# Reading the interface between a nanobody and a DUF1670 protein

We began with a 116-residue nanobody, modelled with its CDR loops and framework lying against a largely helical patch of a DUF1670 domain-containing protein from Bacillota. Every structure and outcome here came from a prediction model, so real binding may differ.

The target: MNQVFRKHGAPGLYHDIGPSISHKAWIVSIYLEYKTYSEIARTTRHSTTSIKRYIMDFARVVLCIQKGLSLTETAHIAGISERLAREYAGLYLRYNTPEHAERLQDLITKASRNVAGQEQKGGLAVS

The starting nanobody: QVQLQESGGGLVQAGGSLRLSCAASGNTSSIKQRGWYRQAPGKEREFVAGIVGDIIVYADSVKGRFTISRDNAKNTVYLQMNSLKPEDTAVYYCAANSGIFPLSYWGQGTQVTVSS

The two are predicted to dock like this:
Amino acid sequence: MNQVFRKHGAPGLYHDIGPSISHKAWIVSIYLEYKTYSEIARTTRHSTTSIKRYIMDFARVVLCIQKGLSLTETAHIAGISERLAREYAGLYLRYNTPEHAERLQDLITKASRNVAGQEQKGGLAVS
Amino acid sequence: QVQLQESGGGLVQAGGSLRLSCAASGNTSSIKQRGWYRQAPGKEREFVAGIVGDIIVYADSVKGRFTISRDNAKNTVYLQMNSLKPEDTAVYYCAANSGIFPLSYWGQGTQVTVSS
Repeated sequence: MNQVFRKHGAPGLYHDIGPSISHKAWIVSIYLEYKTYSEIARTTRHSTTSIKRYIMDFARVVLCIQKGLSLTETAHIAGISERLAREYAGLYLRYNTPEHAERLQDLITKASRNVAGQEQKGGLAVS
Repeated sequence: QVQLQESGGGLVQAGGSLRLSCAASGNTSSIKQRGWYRQAPGKEREFVAGIVGDIIVYADSVKGRFTISRDNAKNTVYLQMNSLKPEDTAVYYCAANSGIFPLSYWGQGTQVTVSS
């Protein structure tokens, strides 16, 4: 029986064992598996706007930990809980592999441009 | 400019323990994250455990059984593996990243075989 594991892990993975991850981390994991925003919206029944927000928050976490910031500082800057920030750090480490590096690098590059724009303009961080 | 060397793999019975080591040499001051990954035959490489900043993360499949630790004086990270299962059989790779891009440095791997 080859079924997608139904916990908050990524679709199509047979190795989602132990405690479930948050719904937001699950959405981000689907993106890291090379799904489009439209595919994610259909699968998870979330708006494209919300999906983009979760993915950018994940990318902010990655940028923060790459700079050496603590979990507490990272969570504060990304505007999320420490629990979610830890989940996002785990996703980064999980997908920091040759098989997924292209999407991850593209996301980090895009997020660097968006964070710089938000810092310069001051108003782009509201949702 | 960073070289990683794994050691400590081998054959062990289920329920047993192994300790893997990953020594880094070269420009080690640039390293911002360290991790362990594994790859079983016919499968994709998967994350096992990692350290980035003050954050330590484990894959769900190894939580409570494996412990990652670091010795900064030796530029070495360790993976203590307890209560080993046949499903843990894989080539174990260590990785290090300078924190600017997702891909960085990988060791050549060490085989861990857990017999039932």

Numbering ran sequentially along each chain, with no antibody scheme. The binder's CDR2 lay across target Ile65, Leu71 and Ala89, its framework met target Leu93 through Tyr37 and Phe47, and its CDR3 reached target Gln66 and Gln105. Each mutant was built on, and compared with, the best design so far: the incumbent.

## p.Gln33Val and p.Ile100Asn

In CDR1, Gln33 hydrogen-bonded to and rested on target Tyr92, while CDR3's Ile100 had no lasting contact. We tried both substitutions; binding rose, per the model, and this mutant became the incumbent.

Val33 still leaned on target Tyr92, and Asn100 grazed target Gln66. Binder Lys32 also met target Gln66, and binder Tyr37 and Val52 settled onto target Leu93. Closer packing may have helped, but neither substitution could be credited alone.

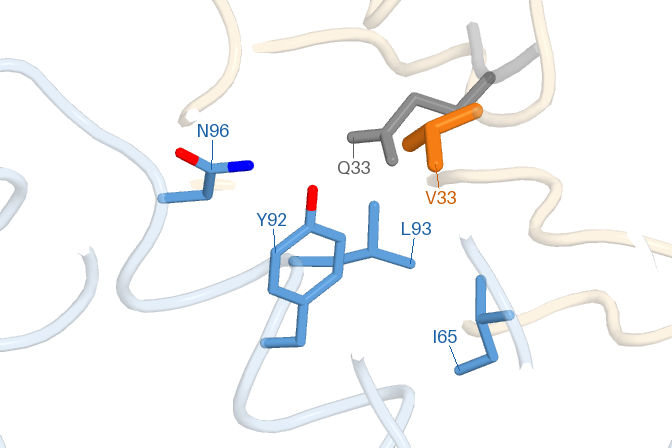
Here p.Gln33Val is shown with the old side chain in gray, the new in orange, and target Ile65, Tyr92, Leu93 and Asn96 in blue. The close-ups each come from a single predicted structure, whose polar contacts are dashed; a bond that most other predictions lack is treated as absent in the text.

## p.Val33Phe, p.Asn100Gln and p.Phe101Trp

Val33 had rested on target Tyr92, Asn100 had grazed target Gln66, and Phe101 had lain against target Gln66 and Ile108. Predicted binding under these three enlargements was impaired.

Phe33 moved to target Leu93, Gln100 found no steady partner, and Trp101 lay along target Leu104, Gln105 and Ile108. The added bulk perhaps disturbed the fit.

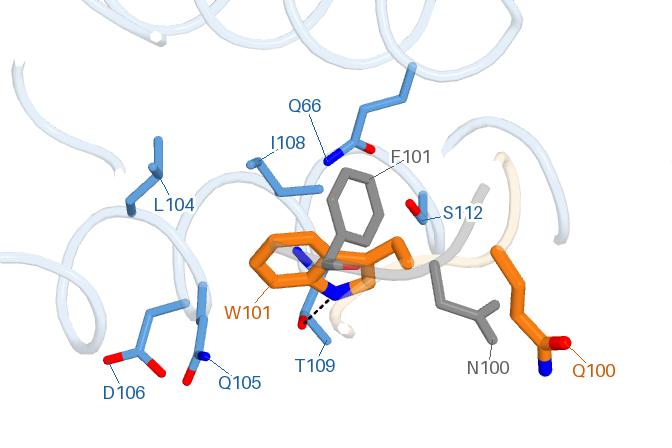
With the old binder overlaid on the new pose, p.Phe101Trp and p.Asn100Gln appear near target Gln66, Leu104, Gln105 and Ile108.

## p.Ile55Tyr and p.Ile56Thr

Now to CDR2, where Ile55 touched target Leu71 and Ile56 had no steady partner. These substitutions, placed in the incumbent, shifted predicted binding favorably and were carried forward.

Tyr55 spread across target Ser70, Leu71, Arg86 and Ala89, and Thr56 made a backbone hydrogen bond to target Arg86. The ring's broad coverage plausibly outweighed the contacts that binder Lys32 and Val33 lost, though threonine may have contributed.

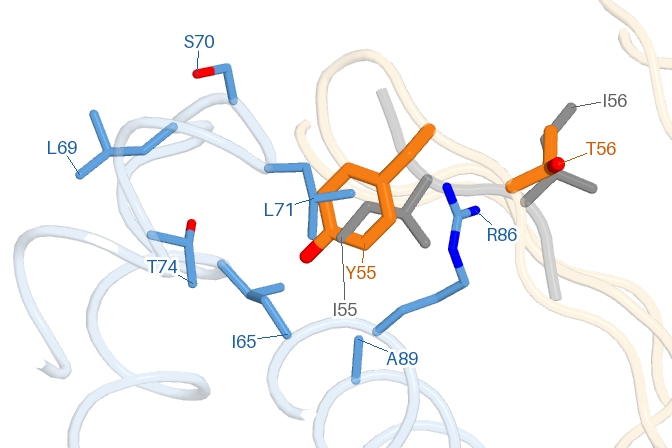
The substitutions p.Ile55Tyr and p.Ile56Thr are drawn with target Ser70, Leu71, Arg86 and Ala89.

## p.Thr56Glu, p.Asn100Tyr and p.Leu103Thr

Thr56 and CDR3's Leu103 bonded through their backbones to target Arg86 and Asn96, respectively, and Asn100 brushed target Gln66 and Tyr92. This mutant ended up with about the same predicted binding, so the incumbent stayed.

Both backbone bonds survived, as bonds that need no particular side chain often do. Tyr100 rested on target Gln66 and Thr103 added hydrogen bonds to target Asn96, with no evident net benefit.

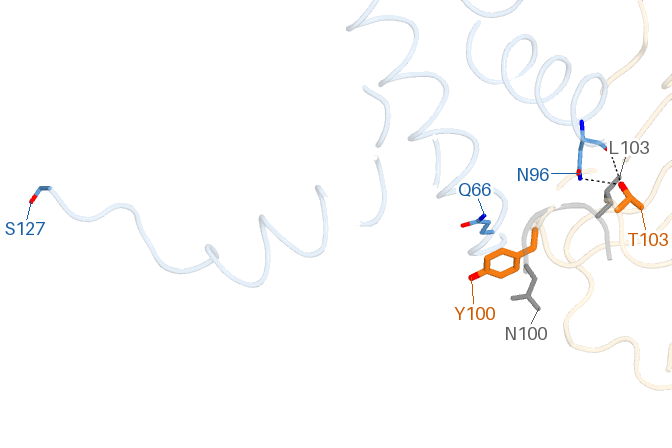
Target Gln66 and Asn96 are shown with p.Asn100Tyr and p.Leu103Thr.

## p.Asn97Gln, p.Gly99Ile and p.Leu103Ile

Within CDR3, Asn97 hydrogen-bonded to target Tyr92, Gly99 skimmed target Gln66, and Leu103 held its backbone bond to target Asn96. Bearing these substitutions, the binder was predicted to bind with essentially unchanged strength.

The longer Gln97 bonded to both target Tyr92 and Asn96, Ile99's backbone reached target Gln66, and Ile103 kept its bond. New hydrogen bonds may merely have replaced bonds to water.

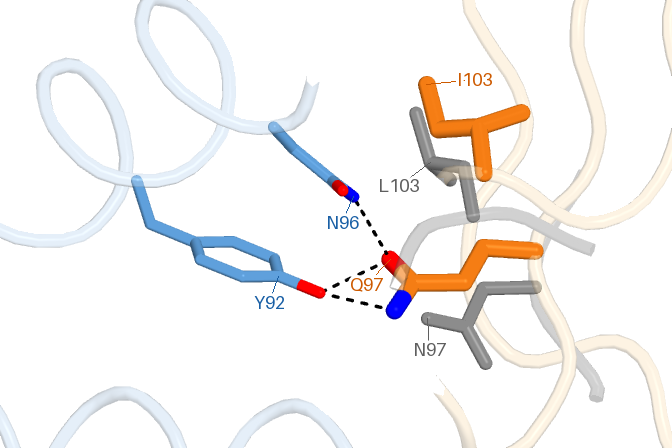
This view shows p.Asn97Gln and p.Leu103Ile with target Tyr92 and Asn96.

## p.Gly53His, p.Tyr55Arg and p.Pro102Phe

CDR2's Gly53 skimmed target Gly68 and Leu69, Tyr55 covered the patch around target Leu71, and CDR3's Pro102 brushed target Asn96 and Ala101. Predicted affinity was retained at the incumbent's level.

The pose shifted. Arg55 kept target Leu71 but brought its positive charge near target Arg86, and Phe102 reached target Ile108. His53 nestled against target Ile65, Ser70 and Leu71 and bonded to target Thr74, perhaps compensating for the missing tyrosine.

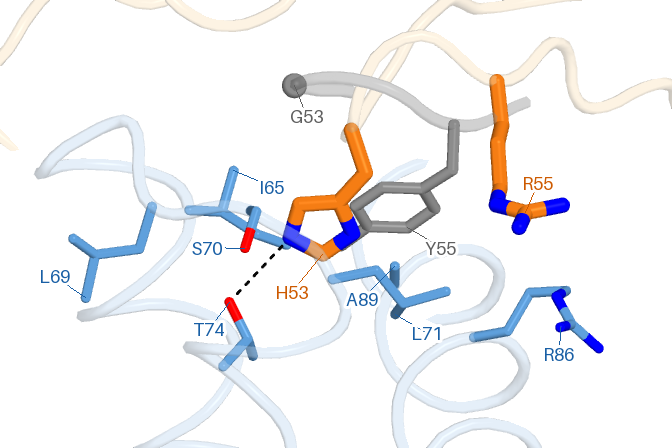
Target Ile65, Leu71, Thr74 and Arg86 accompany p.Tyr55Arg and p.Gly53His.

## p.Val33Gln and p.Phe101Gly

Val33 by now only grazed target Ile65 and Leu93, while Phe101 lay against target Tyr92, Leu104 and Gln105. We tried the pair; binding held steady, per the model, and the incumbent remained.

In a shifted pose, Gln33 hydrogen-bonded to target Asn96 and the target's Leu93 backbone, and Gly101's backbone also bonded to that asparagine. Binder Tyr37 and Phe47 lost contacts with target Leu93, so gains and losses may have cancelled.

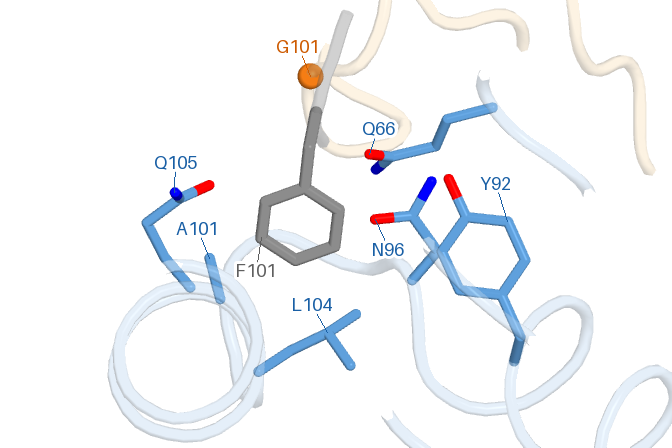
Here p.Phe101Gly appears with target Tyr92, Asn96, Leu104 and Gln105.

## p.Val52Ile and p.Gly53Asn

In CDR2, Val52 sat on target Ile65 and Leu93, and Gly53 skimmed the neighboring target loop. Predicted binding under these substitutions was preserved.

Ile52 kept the same hydrophobic partners, so its extra carbon apparently added little. Asn53 lay along target Gly68, Leu69 and Ser70 and bonded to the glycine's backbone, without a discernible advantage.

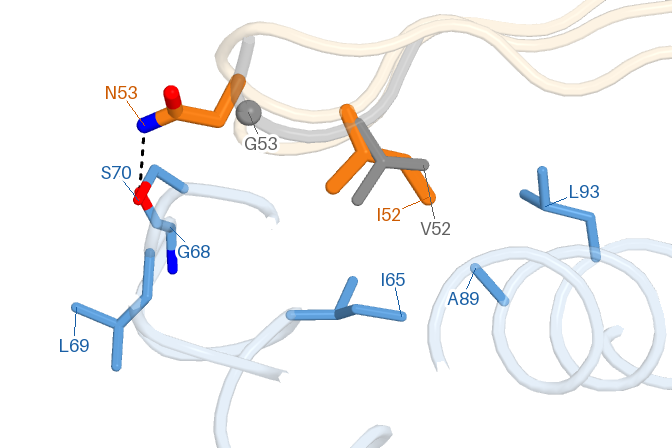
The substitutions p.Val52Ile and p.Gly53Asn are shown with target Ile65, Gly68, Leu69, Ser70 and Leu93.

## p.Lys32Ser, p.Asn97Thr and p.Pro102Phe

CDR1's Lys32 rested on target Lys67, Asn97 bonded to target Tyr92, and Pro102 brushed target Asn96 and Ala101. Placed in the incumbent, this trio left predicted binding where it was.

Ser32 and Thr97 made only glancing contact. Phe102, however, leaned on target Ala101 and Gln105, and binder Phe101 gained backbone bonds to target Tyr92 and Asn96, possibly covering the losses.

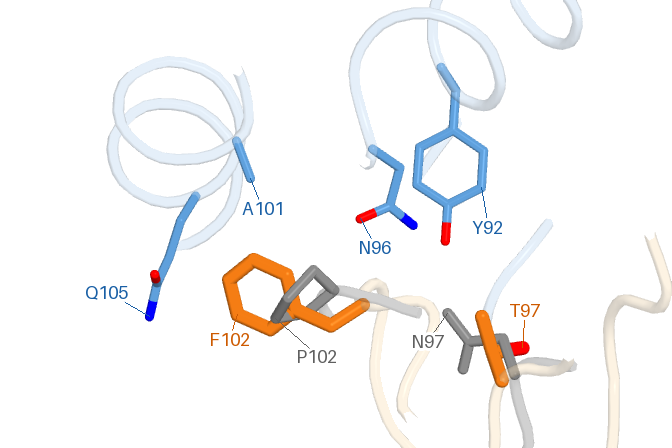
Target Tyr92, Asn96, Ala101 and Gln105 are drawn with p.Pro102Phe and p.Asn97Thr.

## p.Val33Gln and p.Val52Ile

Both valines faced target Ile65 and Leu93, Val33 loosely and Val52 firmly. With both replaced, the binder ended up binding worse in the prediction.

Ile52 kept its partners, but binder Tyr55 lost target Ser70. Gln33 rested on target Tyr92 without the hydrogen bonds it had made alongside Gly101. An unsatisfied amide may have been costly, suggesting that glutamine's value depended on its surroundings.

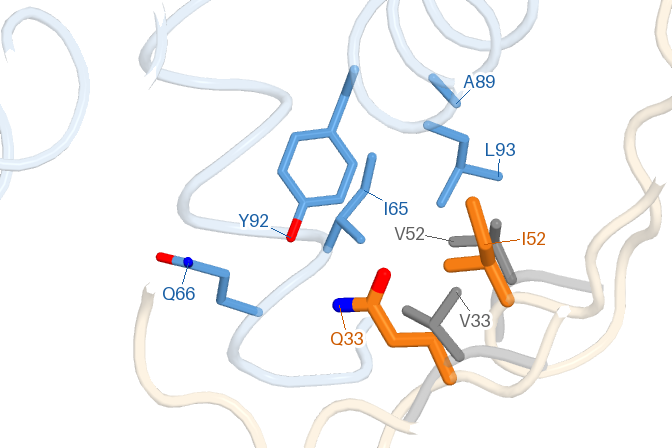
This view shows p.Val52Ile and p.Val33Gln with target Ile65, Tyr92 and Leu93.

## p.Val52Ile and p.Ser98Ile

Val52 again started on target Ile65 and Leu93, while CDR3's Ser98 had no regular contact. Bearing two new isoleucines, the binder was expected to bind about as strongly as before.

Ile52 met the same pair, and Ile98 found nothing. A larger hydrophobic side chain presumably needed a surface within reach to be useful.

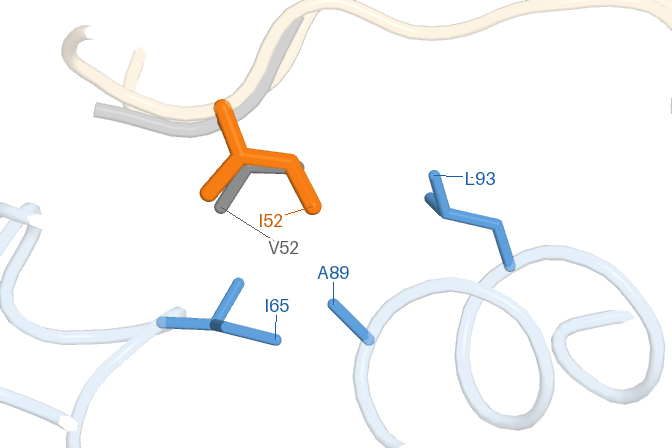
Here p.Val52Ile is drawn with target Ile65, Ala89 and Leu93.

## p.Thr56Asp and p.Asn100Thr

Thr56 bonded through its backbone to target Arg86, and Asn100 brushed target Gln66 and Tyr92. Computed affinity stayed level with the incumbent's.

Asp56 kept the bond and added a salt bridge to that arginine, while Thr100 grazed target Gln66. Salt bridges often give little net return, because both charges must shed water, and that may have applied here.

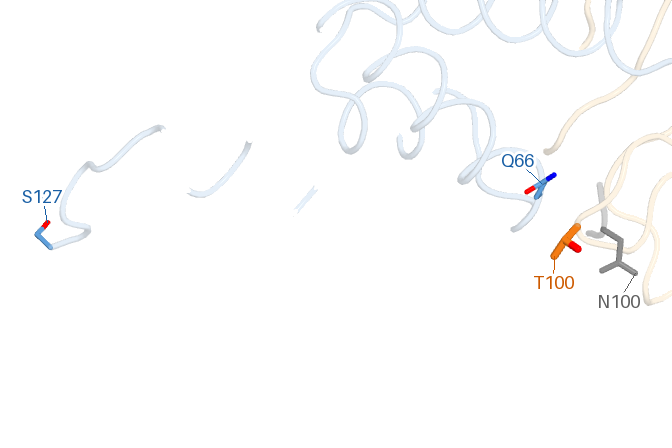
Target Gln66 and Ser127 appear with p.Asn100Thr.

## p.Val33Gln, p.Val57Ala and p.Phe101Gly

Val33 grazed target Ile65 and Leu93, CDR2's Val57 sat on that leucine, and Phe101 lay against target Tyr92, Leu104 and Gln105. We tried all three substitutions; binding rose, per the model, and this mutant became the incumbent.

The pose shifted. Gln33 bonded to the target's Leu93 backbone and Asn96, Gly101 bonded to that asparagine, and Ala57 fitted against target Gly90 and Leu93. Binder Tyr37 gained a bond to the target's Arg94 backbone, while binder Asp54 let go of target Ser70 and Leu71.

Recall that the other two substitutions together had made no difference. Alanine therefore tipped the balance in this background, probably by letting the binder sit closer to the helix at target Gly90.

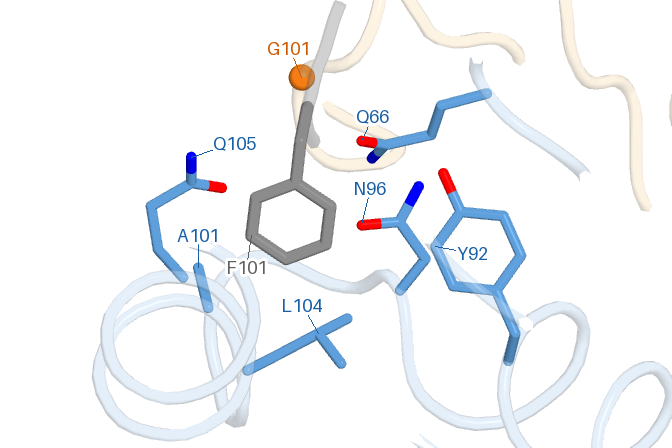
The substitution p.Phe101Gly is shown with target Tyr92, Asn96, Leu104 and Gln105.

## p.Gln33Leu and p.Leu103Tyr

Gln33 bonded to target Leu93 and Asn96, and Leu103 lay against that asparagine, paired backbone to backbone. Predicted binding under these substitutions was preserved, and the incumbent stayed.

Leu33 traded hydrogen bonds for packing on target Tyr92, Leu93 and Asn96. Tyr103 kept the backbone pairing and bonded to the target's Leu93 backbone, perhaps taking over glutamine's role.

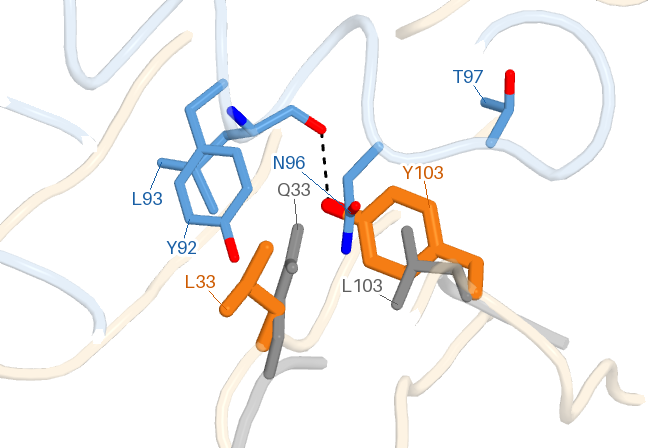
Target Tyr92, Leu93, Asn96 and Thr97 are drawn with p.Leu103Tyr and p.Gln33Leu.

## p.Ile51Pro and p.Pro102Ile

CDR2's Ile51 just reached target Leu93, while Pro102 nestled against target Thr97, Pro98 and Ala101. These substitutions, placed in the incumbent, shifted predicted binding unfavorably.

The binder took a different pose, with Pro51 out of steady contact and Ile102 on target Leu104, Gln105 and Ile108. Because proline restricts the backbone, adding one and removing another may have reshaped both loops; we could not separate the two effects.

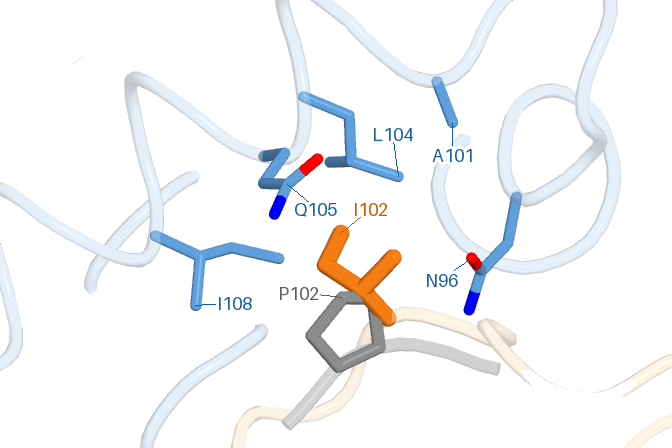
With the old binder overlaid on the new pose, p.Pro102Ile appears near target Ala101, Leu104, Gln105 and Ile108.

## What this target wanted

The best design was the mutant that brought in Ala57. It had a confidently modelled interface and far better predicted binding than the start. It carried p.Ile55Tyr, p.Ile56Thr, p.Val57Ala, p.Ile100Asn and p.Phe101Gly, with position 33 back at glutamine.

Its sequence: QVQLQESGGGLVQAGGSLRLSCAASGNTSSIKQRGWYRQAPGKEREFVAGIVGDYTAYADSVKGRFTISRDNAKNTVYLQMNSLKPEDTAVYYCAANSGNGPLSYWGQGTQVTVSS

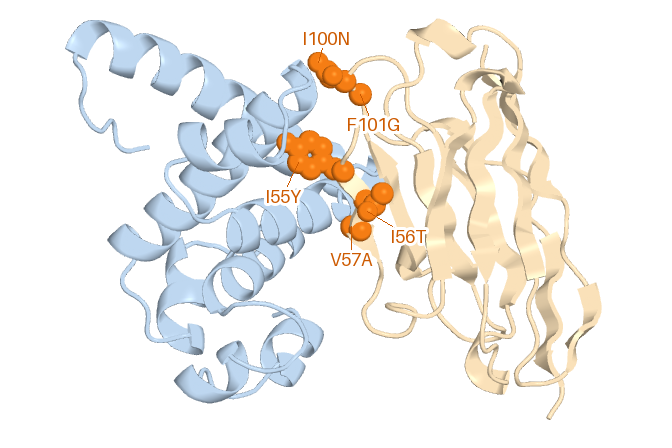
The final complex shows the target in pale blue, the binder in pale orange, and side chains differing from the start as orange spheres.

So what should we take away? The predictions favored surrounding target Leu93 with binder Gln33, aromatic Tyr37 and Phe47, aliphatic Val52, and a small Ala57 facing target Gly90. They favored a broad ring with a polar tip at binder position 55, where tyrosine covered target Ile65, Leu71 and Ala89 and bonded to target Thr74 and the backbone from Leu69 to Leu71.

In CDR3, they favored backbone bonds from positions 101 and 103 to target Asn96, with Pro102 tucked against the target between them. Position 103 tolerated varied side chains, and glutamine at 33 fared best with hydrogen-bond partners in reach. At the edge, binder Lys32 and Asn100 held target Gln66.

Acidic residues at binder position 56 and extra bulk at 52 or 98 brought no evident predicted gain. The combinations to avoid were joint enlargement of positions 33, 100 and 101, Gln33 with Ile52 while Phe101 remained, and proline at 51 coupled with its loss at 102.